Scientist: The target is a sigma-70 family RNA polymerase sigma factor from Clostridia, possibly just one domain: MDRLQDEQLVELCLQGKREAFEVLVKRYERQIFSLAYRLTNNYDDAVDLAQEVFLHLFRVLDKFDGDRKFFPWMYRIATNVCYNALKKRPKEFLPLDNVIEFTSLTSDQPEACFESKEIQETVHKAIAELPENFRVPMVLKYLEDMSYQQISEVMNLPVSTIETRLYRGRILLQKRLSNLVERGAKSGLSRG
The starting design is a 63-residue minibinder: PPRSPDEPLSEEERAELRRRLDELIEEHGGDVFAALRARIEEALDELQDEWEARWRARRAREQ

This is the structural model for those sequences.
């Protein structure tokens, strides 16, 4: 059963062999937890959401189109569950939505390819520090490689809003990365 | 019984799921993923009648 493709496992689930769903859980538990953690920036929330994702997935599994790939469909379900949970949280201690006004553009932002683990970890930490309004679309775009249209559907926001948040998110990310590089240079060079 | 799949869990339901998950994490020596798998298995047992009804309905359509 562990060797079966996802679509075969789903068919077995729908035939009443729920052991196949346990294989799917084991196959994807780390990826779903990682998604939840990236979106919430909170370990306990990510644990709760991972549980909620799989329970929801089990209940809607019969809606899966067996002629399509399972992973993209499952991942969209997972993203929707996580984002809907985020929307329902009280925002009493979150920064105001308009903390950062849209300012003039510096349009020369080449997208860097993440080639080393150290660079990836630095970028992931910087994204995790962004306000939620920018963090979520940035995670979906740059860590989960979703298109603007896919993000728009998941977040139920216009594509133009997604574009604006990604643009401002990149500016904030670049500023945080520049600060981390400056701090690293001071501690490493000691010429100051 | 659970409501529509599209309905969010109530705060009470969410708290119960968290409490049970915490117990399982302790039982599995802090292994969160083993606890998660065990919790999902429990939920599948609770939903077994609903699952069998879906399977029976699907089989009837194929005949």
How does it sit?

Colleague: All structures and outcomes here are computed predictions, not measurements. The binder lays three helices against a mostly helical surface. Its middle helix sets Leu36, Ile40 and Leu44 into a hydrophobic stretch including the target's Phe21, Phe54 and Phe58. Its first helix forms salt bridges with the target's Asp44, Asp48 and Glu52, and its third reaches the target's Leu14 and Asp62.

Scientist: Would glycine in place of Arg39, with arginine in place of Ala53, make binding worse or better?

Colleague: Better, by prediction, so this mutant becomes the working design. Arg39's hydrogen bond to the target's Gln51 disappears, and neither residue at 53 makes steady contact. The contacts don't explain the gain.

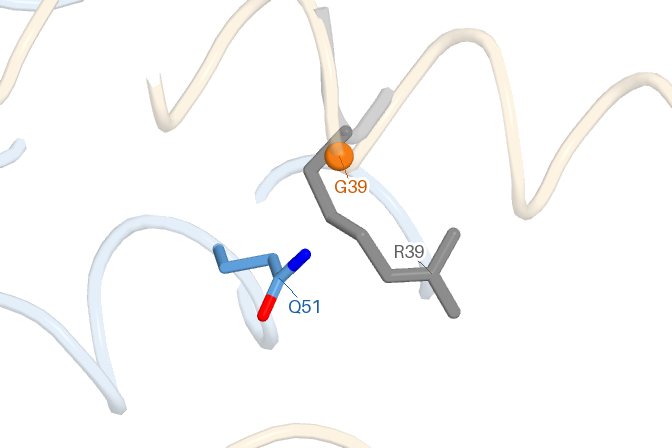
Glycine in place of Arg39 beside Gln51, with old side chains gray, new ones orange and target residues blue. The close-ups each come from a single predicted structure, whose polar contacts are dashed; the text goes by what most predictions agree on, which may be fewer bonds.

Scientist: Does leucine in place of Phe33, with alanine in place of Asp45, make a weaker binder?

Colleague: Yes, weaker in the prediction, with no reliable pose. Phe33 lies against the target's Glu29, Arg30 and Phe33, and Asp45 pairs with the target's Arg18. Losing either the ring or the charge could be responsible.

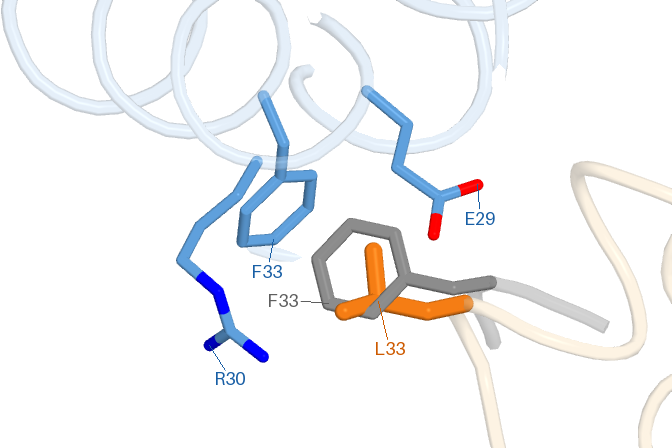
Leucine in place of Phe33, with the target's Glu29, Arg30 and Phe33.

Scientist: Does tyrosine in place of Leu9, with histidine in place of Glu41, beat the working design?

Colleague: Yes, it is predicted to bind better, and both substitutions carry forward. Tyrosine keeps leucine's contact with the target's Glu52 and also reaches Leu55. Glu41 sits near the target's like-charged Glu22, whereas histidine hydrogen-bonds to it. Broader packing and less repulsion may both help.

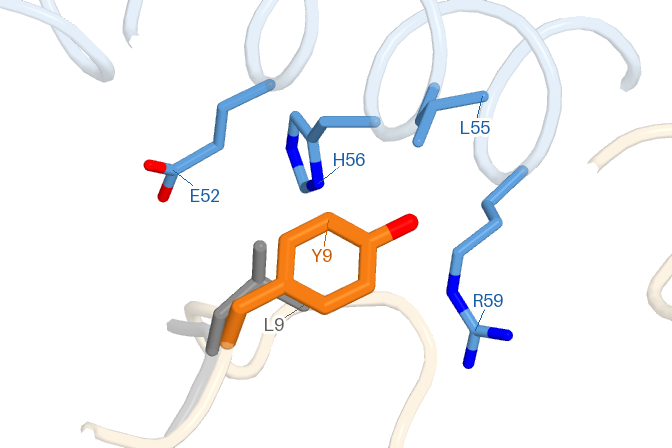
Tyrosine in place of Leu9, with the target's Glu52, Leu55, His56 and Arg59.

Scientist: Does alanine in place of Asp6, with leucine in place of Tyr9, weaken or strengthen the grip?

Colleague: Neither, the modelled grip is essentially unchanged, and the working design stays. Binder position 6 loses a salt bridge with the target's Lys63, and position 9 loses touch with the target's Leu55. Neither contact appears essential here.

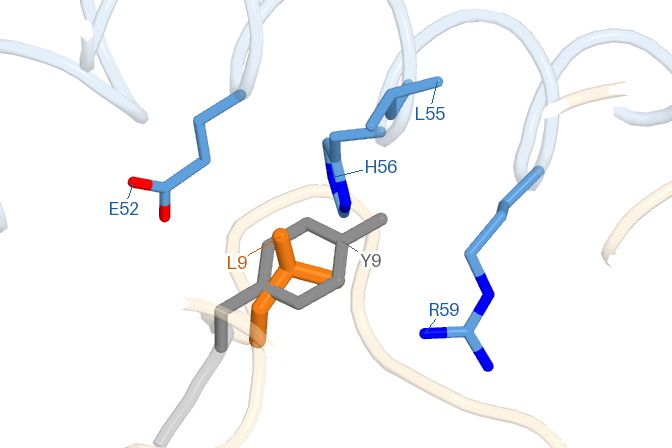
Leucine in place of Tyr9, with the target's Glu52, Leu55, His56 and Arg59.

Scientist: Up, down or flat after proline in place of Glu50 and leucine in place of Arg54?

Colleague: Far up, as computed, making this the working design. The old residues form salt bridges with the target's Arg59 and Asp62. Now the pose shifts, Pro50 rests on the target's Phe58, and Leu54 nestles among its Leu14, Phe58 and Leu61. Covering that hydrophobic patch plausibly outweighs charge pairs that compete with water, though the substitutions share the credit.

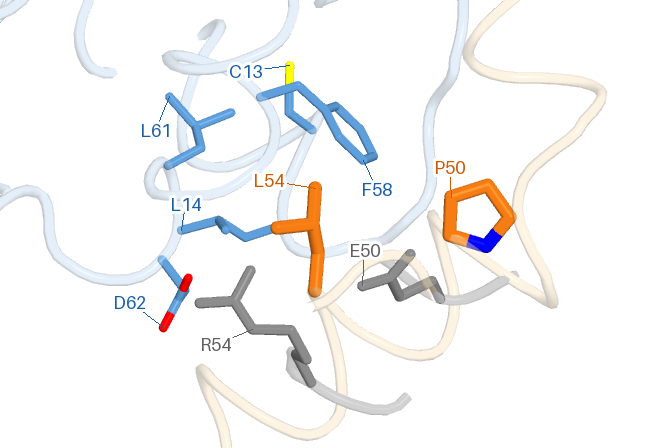
Leucine in place of Arg54 and proline in place of Glu50, the old binder overlaid on the new pose, near the target's Leu14, Phe58, Leu61 and Asp62.

Scientist: Would lysine in place of Phe33 and tyrosine in place of Ile40 be worse or better?

Colleague: Far worse, by prediction, and no dependable pose emerges. Ile40 fits against the target's Val25 and Phe54, where tyrosine may be too bulky. Lysine also trades ring packing for a positive charge near the target's Arg30.

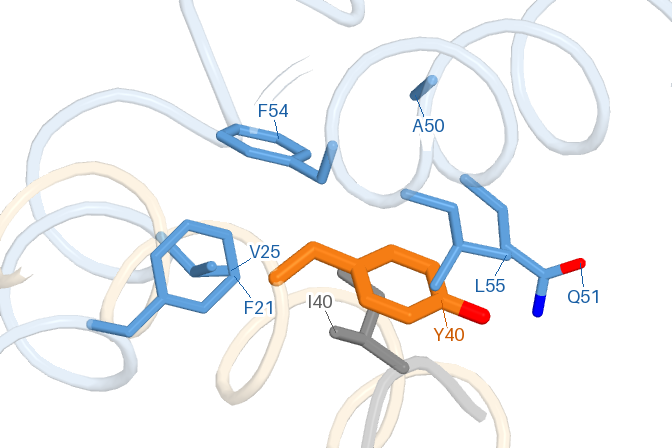
Tyrosine in place of Ile40, overlaid on the earlier pose, near the target's Phe21, Val25, Phe54 and Leu55.

Scientist: Is binding weaker with isoleucine in place of Arg18 and tryptophan in place of Leu21?

Colleague: Yes, it is predicted to be much weaker. Binder position 18 moves from the target's Asp48 to Asp44. Tryptophan keeps leucine's contacts with the target's Val47 and Gln51 and adds a hydrogen bond to Asp48. Extra contacts evidently don't ensure improvement, and removing a positive charge beside these acids may be costly.

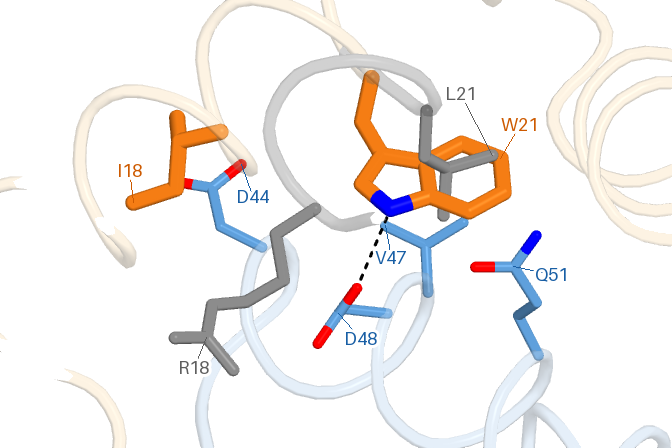
Tryptophan in place of Leu21 and isoleucine in place of Arg18, with the target's Asp44, Val47, Asp48 and Gln51.

Scientist: Do isoleucine in place of Leu47 and glutamine in place of Arg53 make a better binder?

Colleague: No, a poorer one in the model. Isoleucine preserves the contact with the target's Phe58. But in the working design's shifted pose, Arg53 binds the target's Asp62 and the backbone of Arg59. Neutral glutamine does neither, which may explain the drop.

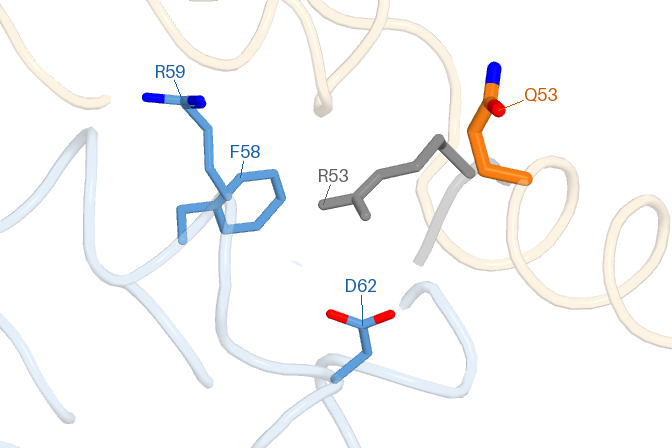
Glutamine in place of Arg53, with the target's Phe58, Arg59 and Asp62.

Scientist: What happens to the grip with methionine in place of Phe33 and phenylalanine in place of Leu36?

Colleague: The predicted grip weakens greatly. Methionine still meets the target's Glu29 and Arg30 but misses its Phe33. The new ring at 36 adds the target's Glu29 and Phe54 to leucine's partners, Ala50 and Gln51. Lost aromatic packing or crowding could be the cause.

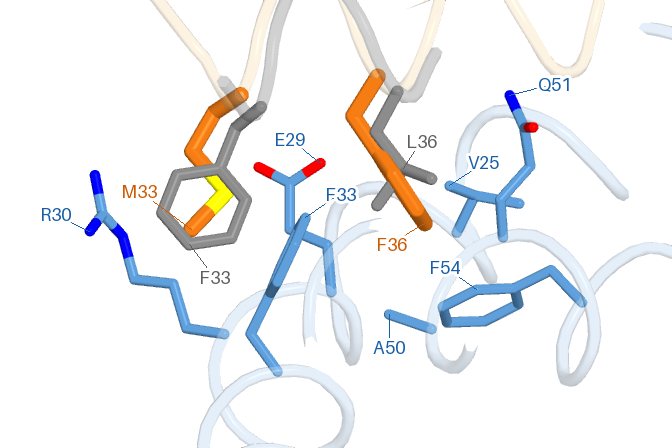
Phenylalanine in place of Leu36 and methionine in place of Phe33, near the target's Glu29, Phe33, Ala50 and Phe54.

Scientist: Up, down or flat with aspartate in place of Arg14 and glutamine in place of Leu54?

Colleague: Far down, by prediction, without a trustworthy pose. Arg14 pairs with the target's Glu52, which aspartate would probably repel, and glutamine puts a polar group where Leu54 covers the hydrophobic patch. Either could do the damage.

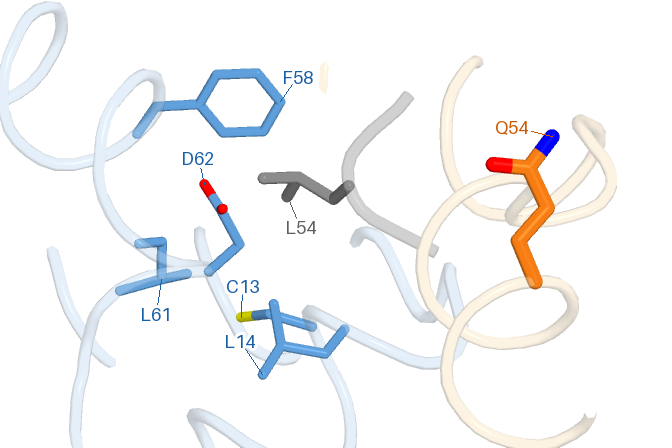
Glutamine in place of Leu54, overlaid on the earlier pose, near the target's Leu14, Phe58 and Leu61.

Scientist: Would leucine in place of Phe33 and arginine in place of Leu54 be worse or better?

Colleague: Much worse, as modelled, and the pose shifts. Leucine at 33 keeps the ring's partners. Arg54 regains its salt bridge with the target's Asp62 but abandons the hydrophobic patch, and the binder's Pro50 leaves the target's Phe58. That points toward position 54, without clearing the other substitution.

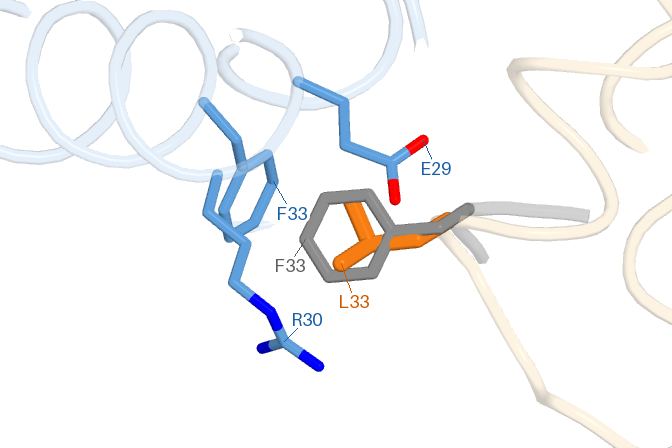
Leucine in place of Phe33, with the target's Glu29, Arg30 and Phe33.

Scientist: Do leucine in place of Arg14 and asparagine in place of Arg18 weaken binding?

Colleague: Yes, greatly, in the prediction. The binder's first helix leaves the target's Glu52 and Asp48, with Leu14 now meeting the target's Gln31 and Asn18 its Arg30. The arginines may be what positions this helix on the acidic surface.

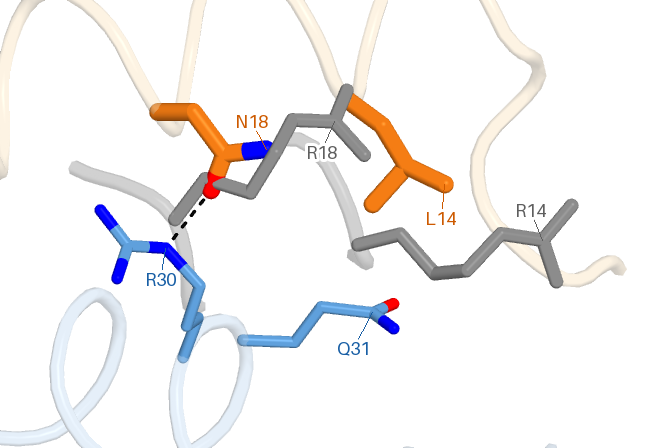
Leucine in place of Arg14 and asparagine in place of Arg18, the old binder overlaid on the new pose, with the target's Arg30 and Gln31.

Scientist: Do tyrosine in place of Trp51 and alanine in place of Arg53 improve on the working design?

Colleague: No, this mutant is predicted to be far poorer. Trp51 spans the target's Cys13, Gly16, Arg18, Phe21 and Phe58. The smaller tyrosine keeps only Phe58 of these, settling toward Leu14, Leu61 and Asp62. Alanine forfeits the salt bridge with the target's Asp62, so both losses may count.

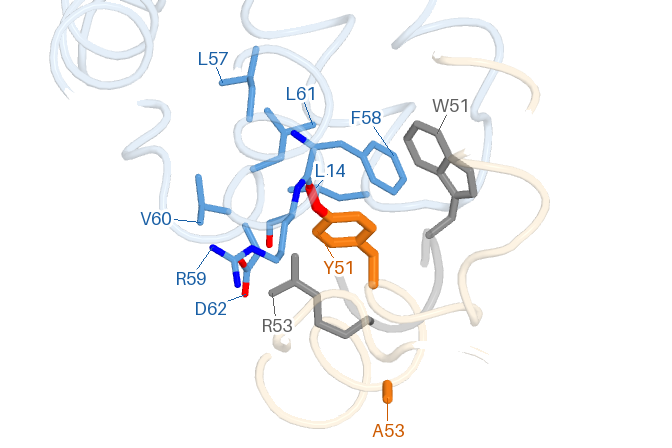
Tyrosine in place of Trp51 and alanine in place of Arg53, the old binder overlaid on the new pose, near the target's Leu14, Phe58 and Asp62.

Scientist: Do serine in place of Ile40 and alanine in place of Pro50 loosen or tighten the grip?

Colleague: They are expected to loosen it greatly, and the pose is uncertain. Small, polar serine probably leaves a gap beside the target's Val25 and Phe54, while alanine lacks the proline ring that rests on the target's Phe58.

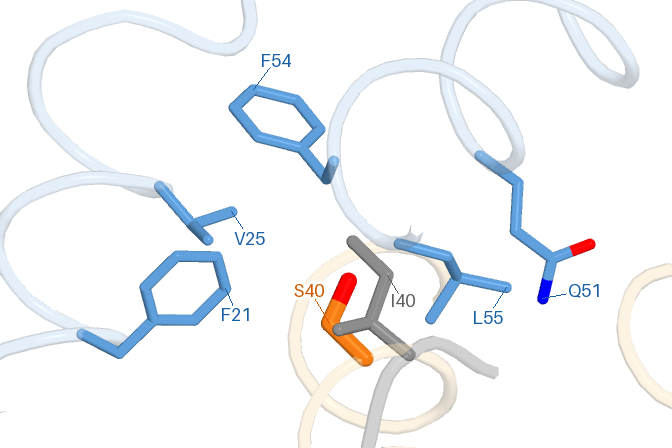
Serine in place of Ile40, near the target's Phe21, Val25, Phe54 and Leu55.

Scientist: Up, down or flat with glycine in place of Ala57 and leucine in place of Arg58?

Colleague: Far down, as computed. Ala57 touches the target's Asp62, and Arg58 pairs with its Glu11 while lying against Leu14. Neither replacement holds a steady contact, and the binder's Arg53 loses its bonds too. Glycine's flexibility may also unsettle the helix.

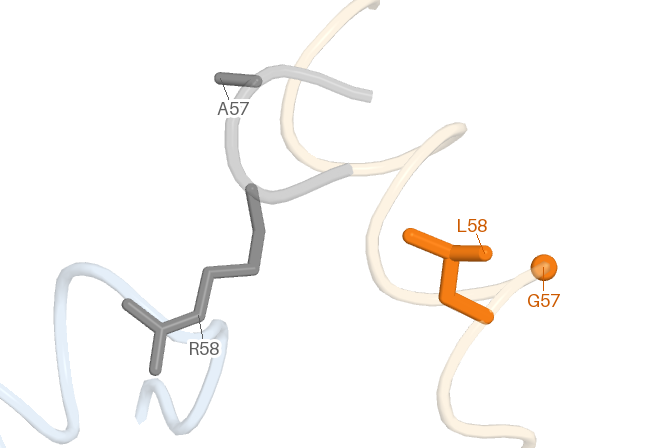
Leucine in place of Arg58 and glycine in place of Ala57, the old binder overlaid on the new pose, with no target residue close enough to draw.

Scientist: Would alanine in place of Asp6 and glycine in place of Glu7 be worse or better?

Colleague: Far worse, by prediction. Old and new residues alike only graze the target around His56 to Val60, so the contacts offer little explanation. The same alanine appears in an earlier mutant with no net effect, though with a different companion and pose.

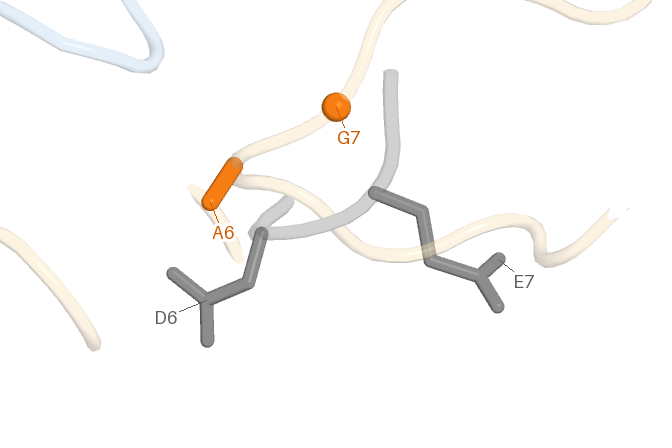
Alanine in place of Asp6 and glycine in place of Glu7, the old binder overlaid on the new pose, with no target residue close enough to draw.

Scientist: Is the binder weaker with serine in place of Arg37 and leucine in place of Arg61?

Colleague: Yes, far weaker in the model, with no convincing pose. Arg37 forms a salt bridge with the target's Glu29, while Arg61 only brushes its Asp62 and Phe64. The missing bridge seems the likelier cause.

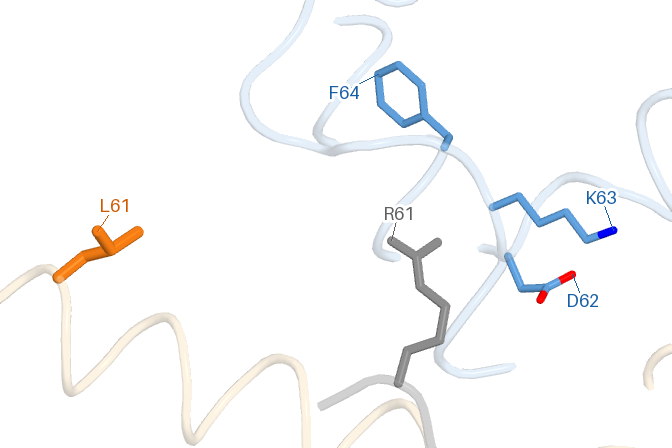
Leucine in place of Arg61, overlaid on the earlier pose, with the target's Asp62, Lys63 and Phe64.

Scientist: Do glycine in place of Asp6 and methionine in place of Arg37 make a better binder?

Colleague: No, a far poorer one by prediction, again without a reliable pose. Asp6 hardly meets the target, and methionine, though long, has no charge to offer the target's Glu29. Both mutants lacking Arg37 suggest that its charge matters, although neither isolates it.

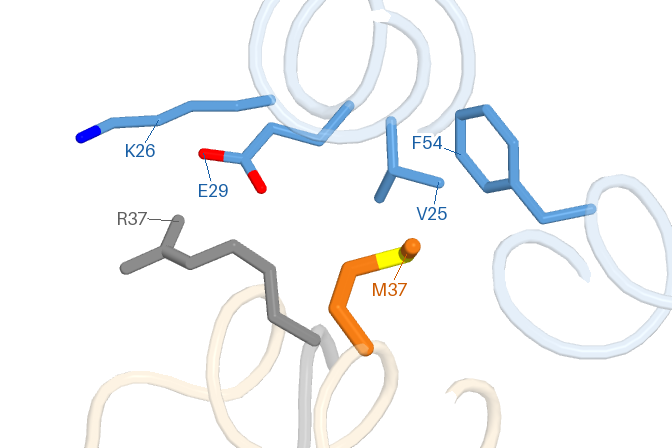
Methionine in place of Arg37, overlaid on the earlier pose, with the target's Val25, Lys26, Glu29 and Phe54.

Scientist: Which design comes out best overall?

Colleague: The working design, carrying Tyr9, Gly39, His41, Pro50, Arg53 and Leu54. It is predicted to bind far better than the start, with a confidently modelled interface: PPRSPDEPYSEEERAELRRRLDELIEEHGGDVFAALRAGIHEALDELQDPWERLWRARRAREQ

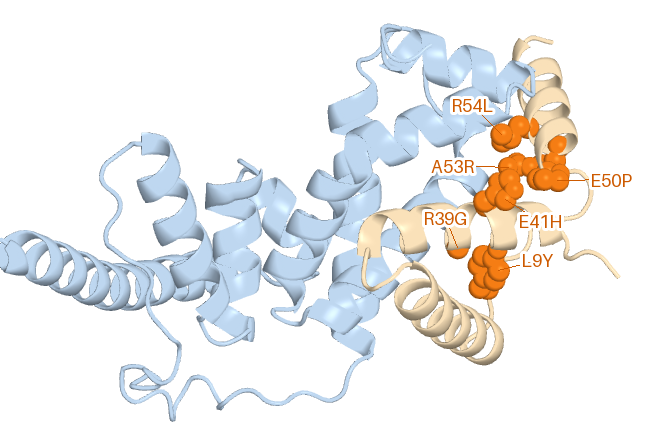
The final complex, with the target pale blue, the binder pale orange and side chains that differ from the start as orange spheres.

Scientist: So what does this target want from a binder?

Colleague: The predictions favor a well-fitted hydrophobic center bordered by arginines, though paired substitutions leave individual roles inferred. In the center, they favor the binder's Phe33 against the target's Phe33, medium aliphatic side chains at binder positions 21, 36 and 40, and Pro50, Trp51 and Leu54 over the target's Leu14, Phe21, Phe58 and Leu61.

Around the border, they favor the binder's Arg14, Arg18, Arg37, Arg53 and Arg58 facing the target's Glu52, Asp48, Glu29, Asp62 and Glu11, respectively, and perhaps histidine over an acid opposite the target's Glu22. They disfavor removing those arginines, forcing large rings into binder positions 21, 36 or 40, shrinking the rings at 33 or 51, and placing polar side chains at 40 or 54.